The target is cytidylate kinase from Euryarchaeota.

Target sequence: MPKGCLVITVSGLAGSGTTTLCRNLAKHYGFKHIYAGLIFRQMAKEMGMTLEEFQKYVELHPEIDREIDRRQIEAAKECNVVIEGRLAGWMVKNADLKIWLDAPIMERAKRVAKREGISVEEAFVKIAEREKQNRKRYLNLYGIDIEDKSIYDLIINTAHWGPDGVFAIVKAAIDHLSPSGDAGEDEKEKEVG

Starting minibinder sequence: MDSILAYLDEDDLITIDEIKEQYKKDKSGHMDDDFYDEVKSEAKKNGGSISLYDYLMMFREHQ

This is the structural model for those sequences.
Amino acid sequence: MPKGCLVITVSGLAGSGTTTLCRNLAKHYGFKHIYAGLIFRQMAKEMGMTLEEFQKYVELHPEIDREIDRRQIEAAKECNVVIEGRLAGWMVKNADLKIWLDAPIMERAKRVAKREGISVEEAFVKIAEREKQNRKRYLNLYGIDIEDKSIYDLIINTAHWGPDGVFAIVKAAIDHLSPSGDAGEDEKEKEVG
Amino acid sequence: MDSILAYLDEDDLITIDEIKEQYKKDKSGHMDDDFYDEVKSEAKKNGGSISLYDYLMMFREHQ
Repeated sequence: MPKGCLVITVSGLAGSGTTTLCRNLAKHYGFKHIYAGLIFRQMAKEMGMTLEEFQKYVELHPEIDREIDRRQIEAAKECNVVIEGRLAGWMVKNADLKIWLDAPIMERAKRVAKREGISVEEAFVKIAEREKQNRKRYLNLYGIDIEDKSIYDLIINTAHWGPDGVFAIVKAAIDHLSPSGDAGEDEKEKEVG
Repeated sequence: MDSILAYLDEDDLITIDEIKEQYKKDKSGHMDDDFYDEVKSEAKKNGGSISLYDYLMMFREHQ
């Protein structure tokens, strides 16, 4: 069994399978699944706004983007959370496991094309352009290159495994986690649930 | 450019039922009948949902 208080981050580009993995982890371990869309919905509800009203509000109040970032970081202070997001591994410095799900752009384009009902060629162009723009944005705003994989503890090419296989790999990693830090001091922590 | 839209995952979906709830709750008048019909039609093409990202992008473009 993993230790009793875990913080996991899961990141990847469009079509890499991050949401499916996070939902499976949340279901299996009882993790709270934190993601930008969840926070967006919660903030709209707190303000008594529809999603559309809140979007217009955010456009007039750009400081709200920082509040969304702060809420992701605050959620990471809780026990037993999985935080999904392209920047989650960078923003949550103290995560117990940082996962990147990788897949070749053509494989991701096929998945996006199927989901959106467009051609693979259209999906490829769409995601390639969005990824290029987002990479520039993250560098300019945060000094973060999302293509720098050096922070991740586990990188999985999801083109080789279906969702159940990806989950099995990540489950094995979580179940065998040892506390980070002092060498030779810890046995694998086991918590009675 | 709205940075929240840049971070939304395409797998984060909004259903026709959720869209109806937004339409019913809309006191601003910004979610008019034409927008509602368009997003409902798009959601039906995709099995009853669209991504939250696409929904919000369609709303922004409608304005």

Every structure and outcome below is a computed prediction, not a laboratory measurement.

What does the binder edit L8F do to the starting design?

Prediction: The candidate ranks about the same. In a binder loop, L8 rests against target A36 and hydrogen bonds through its backbone to target R130. The larger phenylalanine keeps these contacts and also reaches target G37 and F40, but the extra packing brings no clear gain. The starting design stays.

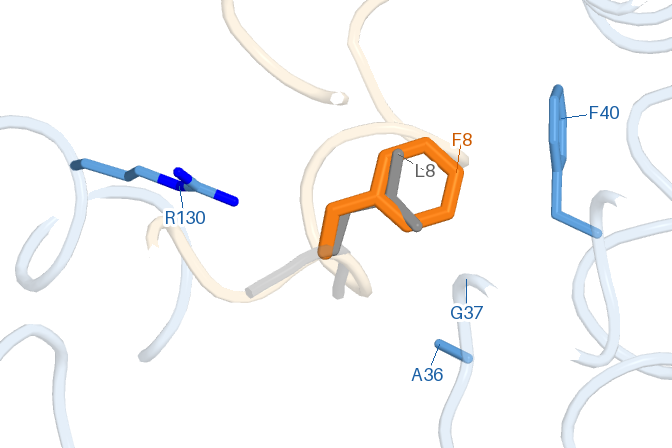
L8F near target A36, G37, F40 and R130, with the old side chain gray, the new one orange and target residues blue. Dashes in these pictures mark polar contacts in a single prediction; some don't hold up in repeat predictions, and the text doesn't count them.

How does I14E+Y53W compare with the starting design?

Prediction: It ranks far worse and is dropped. Binder I14, on a strand, only grazes target R41 and L51, while Y53, in binder helix 4, lies against target R130. The candidate cannot be placed reliably on the target, so there are no new contacts to show whether the added charge or the bulkier ring is responsible.

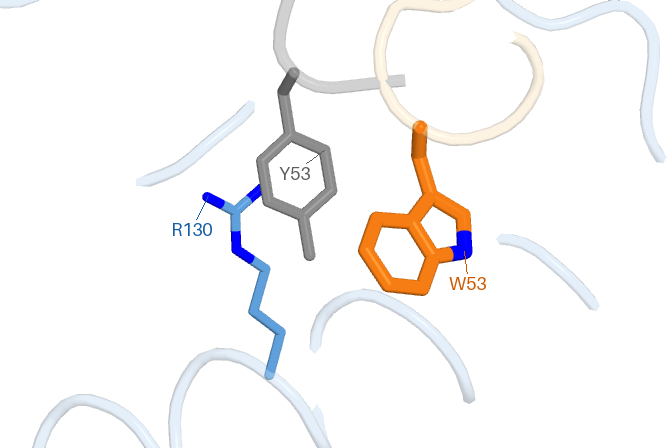
Y53W beside target R130, with the candidate laid onto the earlier design's pose.

What follows from D12A, in a binder loop?

Prediction: Predicted affinity is much lower, so D12 stays. The aspartate touches target Y35 and forms a salt bridge with target R41. Alanine still meets Y35 but has no charge to offer the arginine, which suggests that this salt bridge is an important anchor.

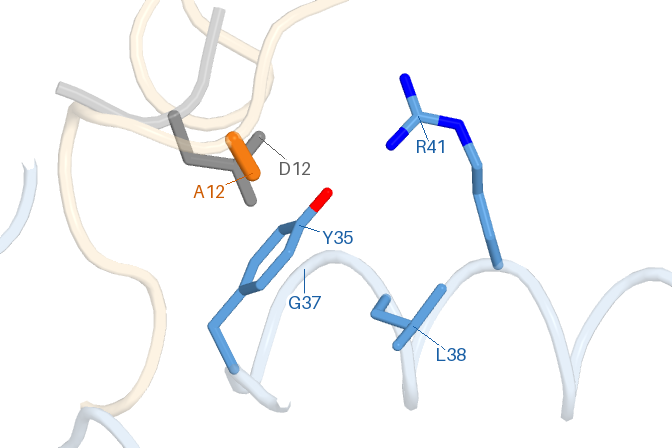
D12A with target Y35, G37, L38 and R41.

How does Y7K, in binder helix 1, fare?

Prediction: This edit is expected to help. Tyrosine sits against target L87, Y138 and Y142, hydrogen bonding to the last. Lysine keeps the Y142 contacts and adds a salt bridge to target D69 and a hydrogen bond to the backbone of target D65, although binder L5 loses its backbone bond to target R130. A positive charge appears to suit this acidic patch better than an aromatic ring. Y7K is carried forward.

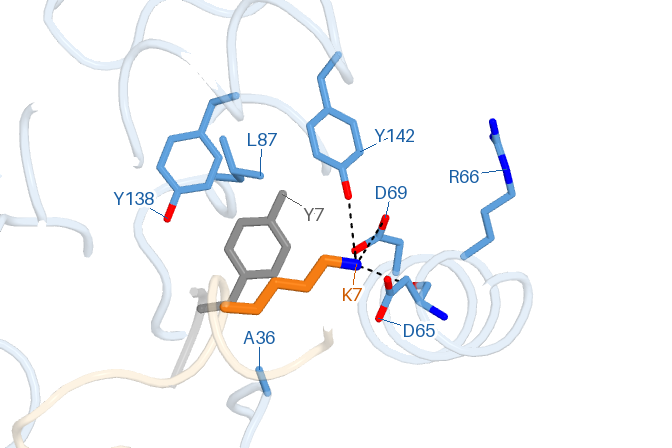
Y7K among target D65, D69, L87, Y138 and Y142.

With K7 in place, what is the effect of D2E+E10V?

Prediction: The pair is computed to be highly unfavorable and is discarded. In the best design so far, D2 in helix 1 forms a salt bridge with target R137, while loop residue E10 pairs with target R130 and touches target A14. One edit lengthens an acid, and the other replaces an acid with a nonpolar branch. Disrupted charge pairing is plausible, but the candidate has no dependable modelled placement to confirm it.

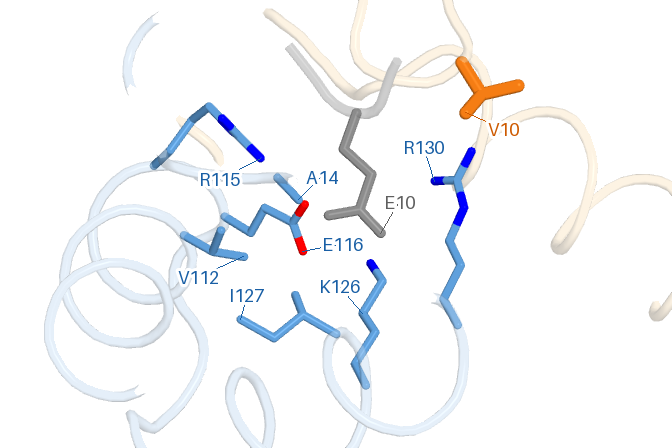
E10V overlaid on the earlier design's pose, near target A14, R115 and R130.

What happens with the loop edits L8F+E10D?

Prediction: The candidate ranks better, and both edits are kept. Binder L8 here only brushes target A36, G37 and R86, whereas F8 settles against target A36, G37 and F40 and makes a backbone hydrogen bond to R86. The shorter D10 retains the contact with target A14 and the salt bridge to target R130. Binder I4 also gains packing with target V58 and D65, and binder K7 gains a salt bridge to D65. L8F alone was neutral before Y7K, so the gain may come from E10D, the combination or the changed background.

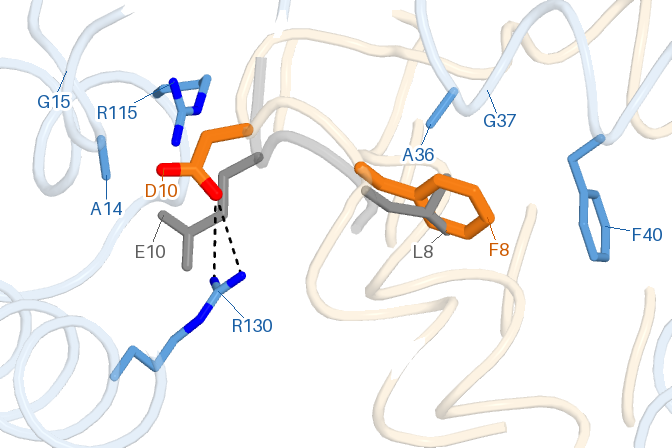
L8F+E10D with target A14, A36, G37, F40 and R130.

Where does K25Q+Y53R stand against the best design so far?

Prediction: It ranks worse and is set aside. Position 25, in binder helix 2, stays at the fringe near target T50. Binder R53 lies against target R130 as the tyrosine did, but now brings positive charges together. Hydrogen bonds from binder S3, A6 and K7 to target D65, Y138 and Y142, respectively, also disappear. Repulsion is a reasonable explanation, though neither edit is isolated.

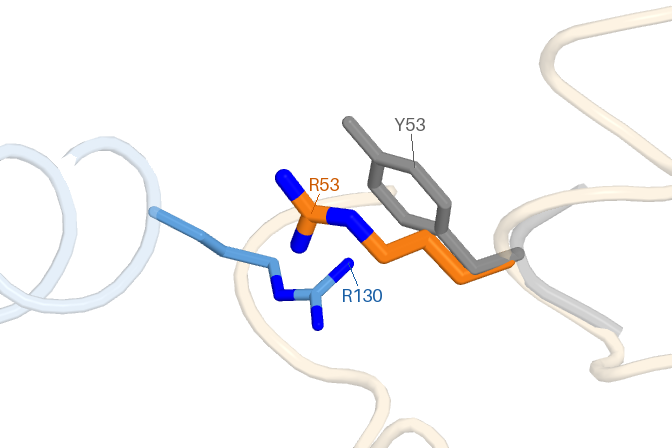
Y53R next to target R130.

What does K7G+F59M do?

Prediction: It is expected to hurt greatly, and neither edit is kept. Glycine gives up binder K7's salt bridges to target D65 and D69 and its hydrogen bond to target Y142, and may also loosen helix 1. In binder helix 4, F59 contacts target E52 and K56, while methionine reaches only E52. Either loss could contribute.

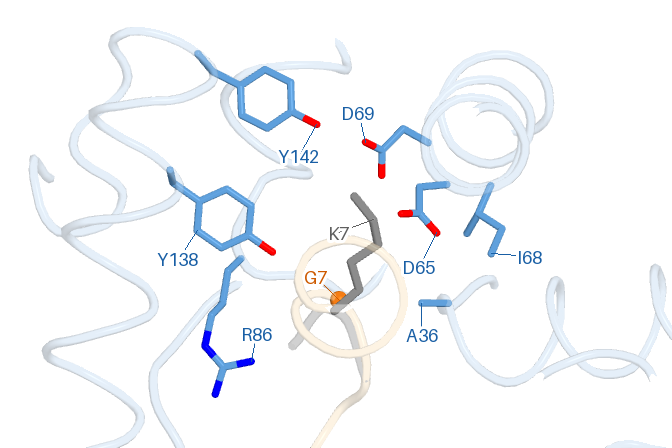
K7G with target D65, D69, Y138 and Y142.

How does the binder respond to I4V+K27Q?

Prediction: Predicted affinity is lower, so the best design so far stands. In binder helix 1, I4 nestles among target F40, V58, I64, D65 and I68, but the smaller valine reaches only F40 and V58. Binder loop position 27 loses a faint contact with target E53, and binder K7 loses its hydrogen bond to target Y142. Underfilling a largely hydrophobic pocket seems the likelier cause, but K27Q cannot be excluded.

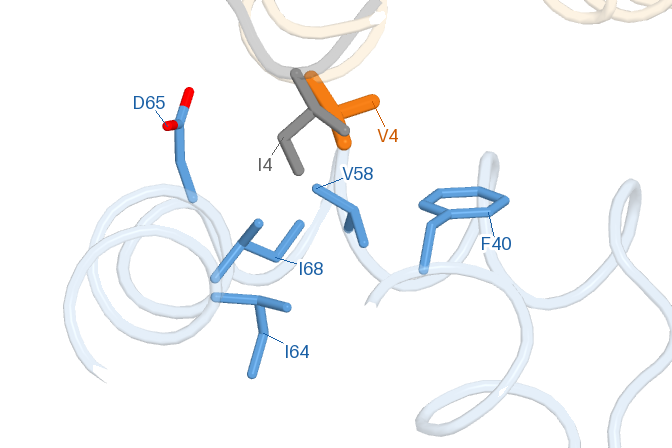
I4V among target F40, V58, I64, D65 and I68.

What comes of D26N+H30L, both at binder loop positions?

Prediction: The pair is computed to be favorable and is carried forward. Binder D26 holds a negative charge near target E53, whereas neutral asparagine merely skims target T50. Binder H30 leans on target K56, and leucine extends that contact to target E52 and E53. Binder S28 gains a hydrogen bond to E53, though binder Q22 loses its packing with E52. Reduced repulsion and broader packing may both contribute.

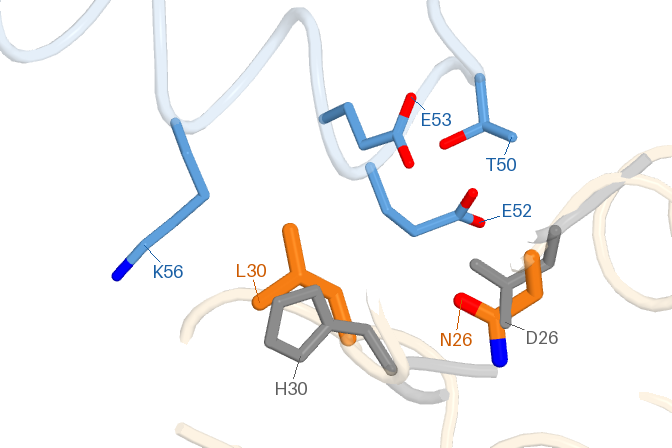
D26N+H30L beside target T50, E52, E53 and K56.

How does I4M+I14W rank?

Prediction: It ranks far worse and is not adopted. Methionine keeps most of binder I4's contacts but misses target I64. On the binder strand, tryptophan presses against target L51, which isoleucine only grazed, and neighboring binder L13 loses its backbone hydrogen bond to target R41. The bulky ring may displace the strand, but this candidate alone cannot separate the edits.

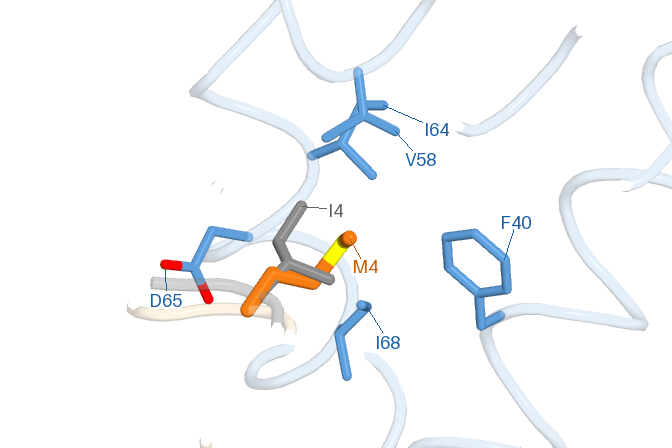
I4M with target F40, V58, I64, D65 and I68.

What is the outcome of E18A, in binder helix 2?

Prediction: Predicted affinity is far lower, and E18 is retained. The glutamate forms a salt bridge with target R41 that alanine cannot make, and without it the binder's position becomes uncertain. Together with D12A, this suggests that R41 needs acidic partners from both the loop and the helix.

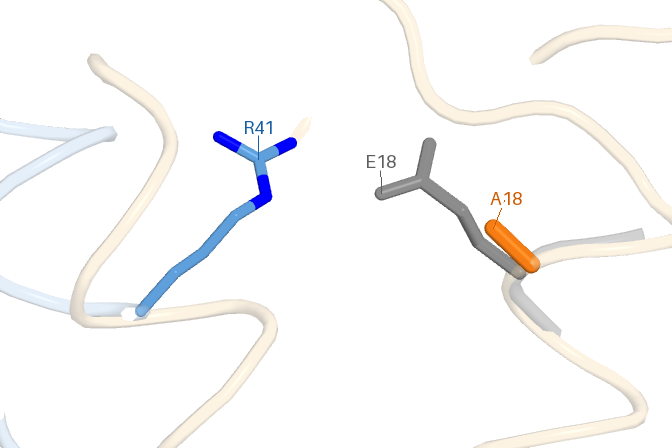
E18A near target R41, with the candidate superimposed on the earlier design's pose.

What does N26D+L52Q do to the best design so far?

Prediction: It is expected to hurt badly and is dropped. Binder D26 again puts a negative charge near target E53. In binder helix 4, L52 has only light contact with target G37, R41 and L51, while glutamine hydrogen bonds to R41 and the G37 backbone. Meanwhile, R41 loses its backbone bond from binder L13 and its salt bridge with binder E18. The new bonds may compete with more valuable ones, although the restored repulsion could share the blame.

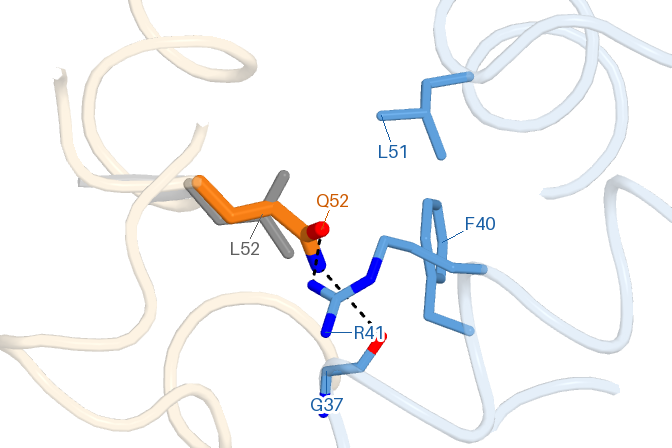
L52Q among target G37, F40, R41 and L51.

How does I4M fare by itself?

Prediction: Predicted affinity is essentially unchanged, and I4 stays. Methionine loses target I64 but still meets target F40, V58, D65 and I68, so the pocket seems to accept either side chain. This points to I14W, alone or in combination with M4, as the cause of the large drop with I4M+I14W.

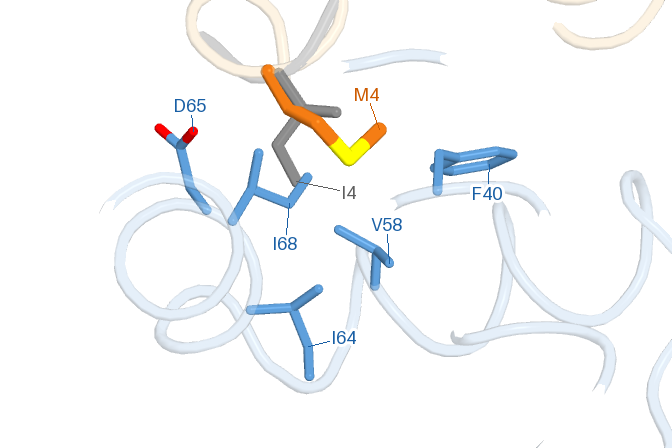
I4M alone, beside target F40, V58, I64, D65 and I68.

What is the effect of D12E+Y55H?

Prediction: The pair is computed to be strongly unfavorable and is not kept. In binder helix 4, histidine preserves Y55's hydrogen bond and packing with target E52. Binder E12 still touches target Y35, but hydrogen bonds to the backbone of target G37 instead of pairing with target R41. Binder M1 also loses contact with target F40, Q55 and V58. The missing salt bridge echoes D12A and suggests that length matters as well as charge, though Y55H may play a part.

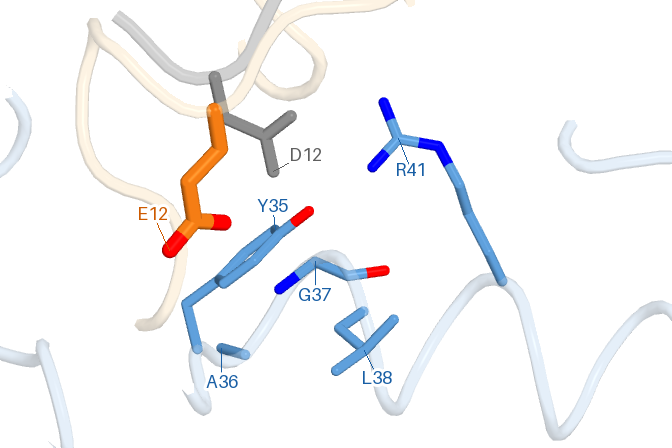
D12E with target Y35, A36, G37, L38 and R41.

The best design overall carries Y7K+L8F+E10D+D26N+H30L. It ranks far better than the start, and its interface is predicted with confidence.

Final sequence: MDSILAKFDDDDLITIDEIKEQYKKNKSGLMDDDFYDEVKSEAKKNGGSISLYDYLMMFREHQ

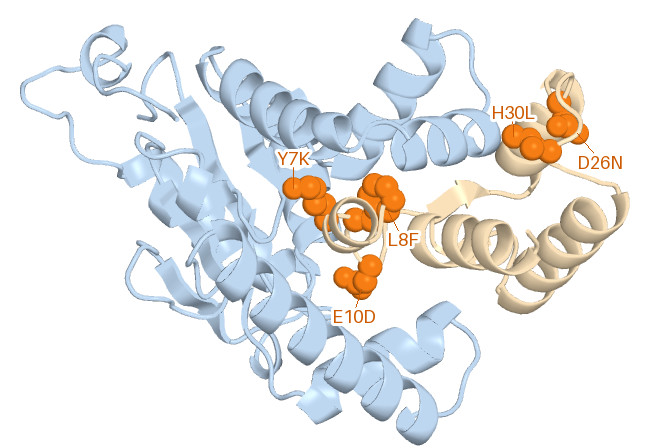
The whole final complex, with the target pale blue, the binder pale orange and side chains that differ from the start as orange spheres.

The predictions favor a binder that surrounds target R41 with aspartate at position 12, glutamate at 18 and a backbone hydrogen bond from L13. In binder helix 1, they favor lysine at 7, facing target D65 and D69, and a hydrophobic side chain the size of isoleucine or methionine at 4, against target F40, V58 and I68.

With support only from paired edits, they also favor phenylalanine at binder position 8 against target A36, G37 and F40, and aspartate at 10, which pairs with target R115 in the final model. Near target E52, E53 and K56, the preferred combination is a neutral residue at binder position 26 and leucine at 30.

The clearest thing to avoid is removing an acidic partner of target R41. Candidates that alter its surroundings with glutamate at binder position 12, glutamate or tryptophan at 14, or glutamine at 52 also rank poorly, as do those that add like charges beside target E53 or R130, though each carries a second edit. Extra contacts are no guarantee of higher predicted affinity, particularly when they displace existing bonds to R41.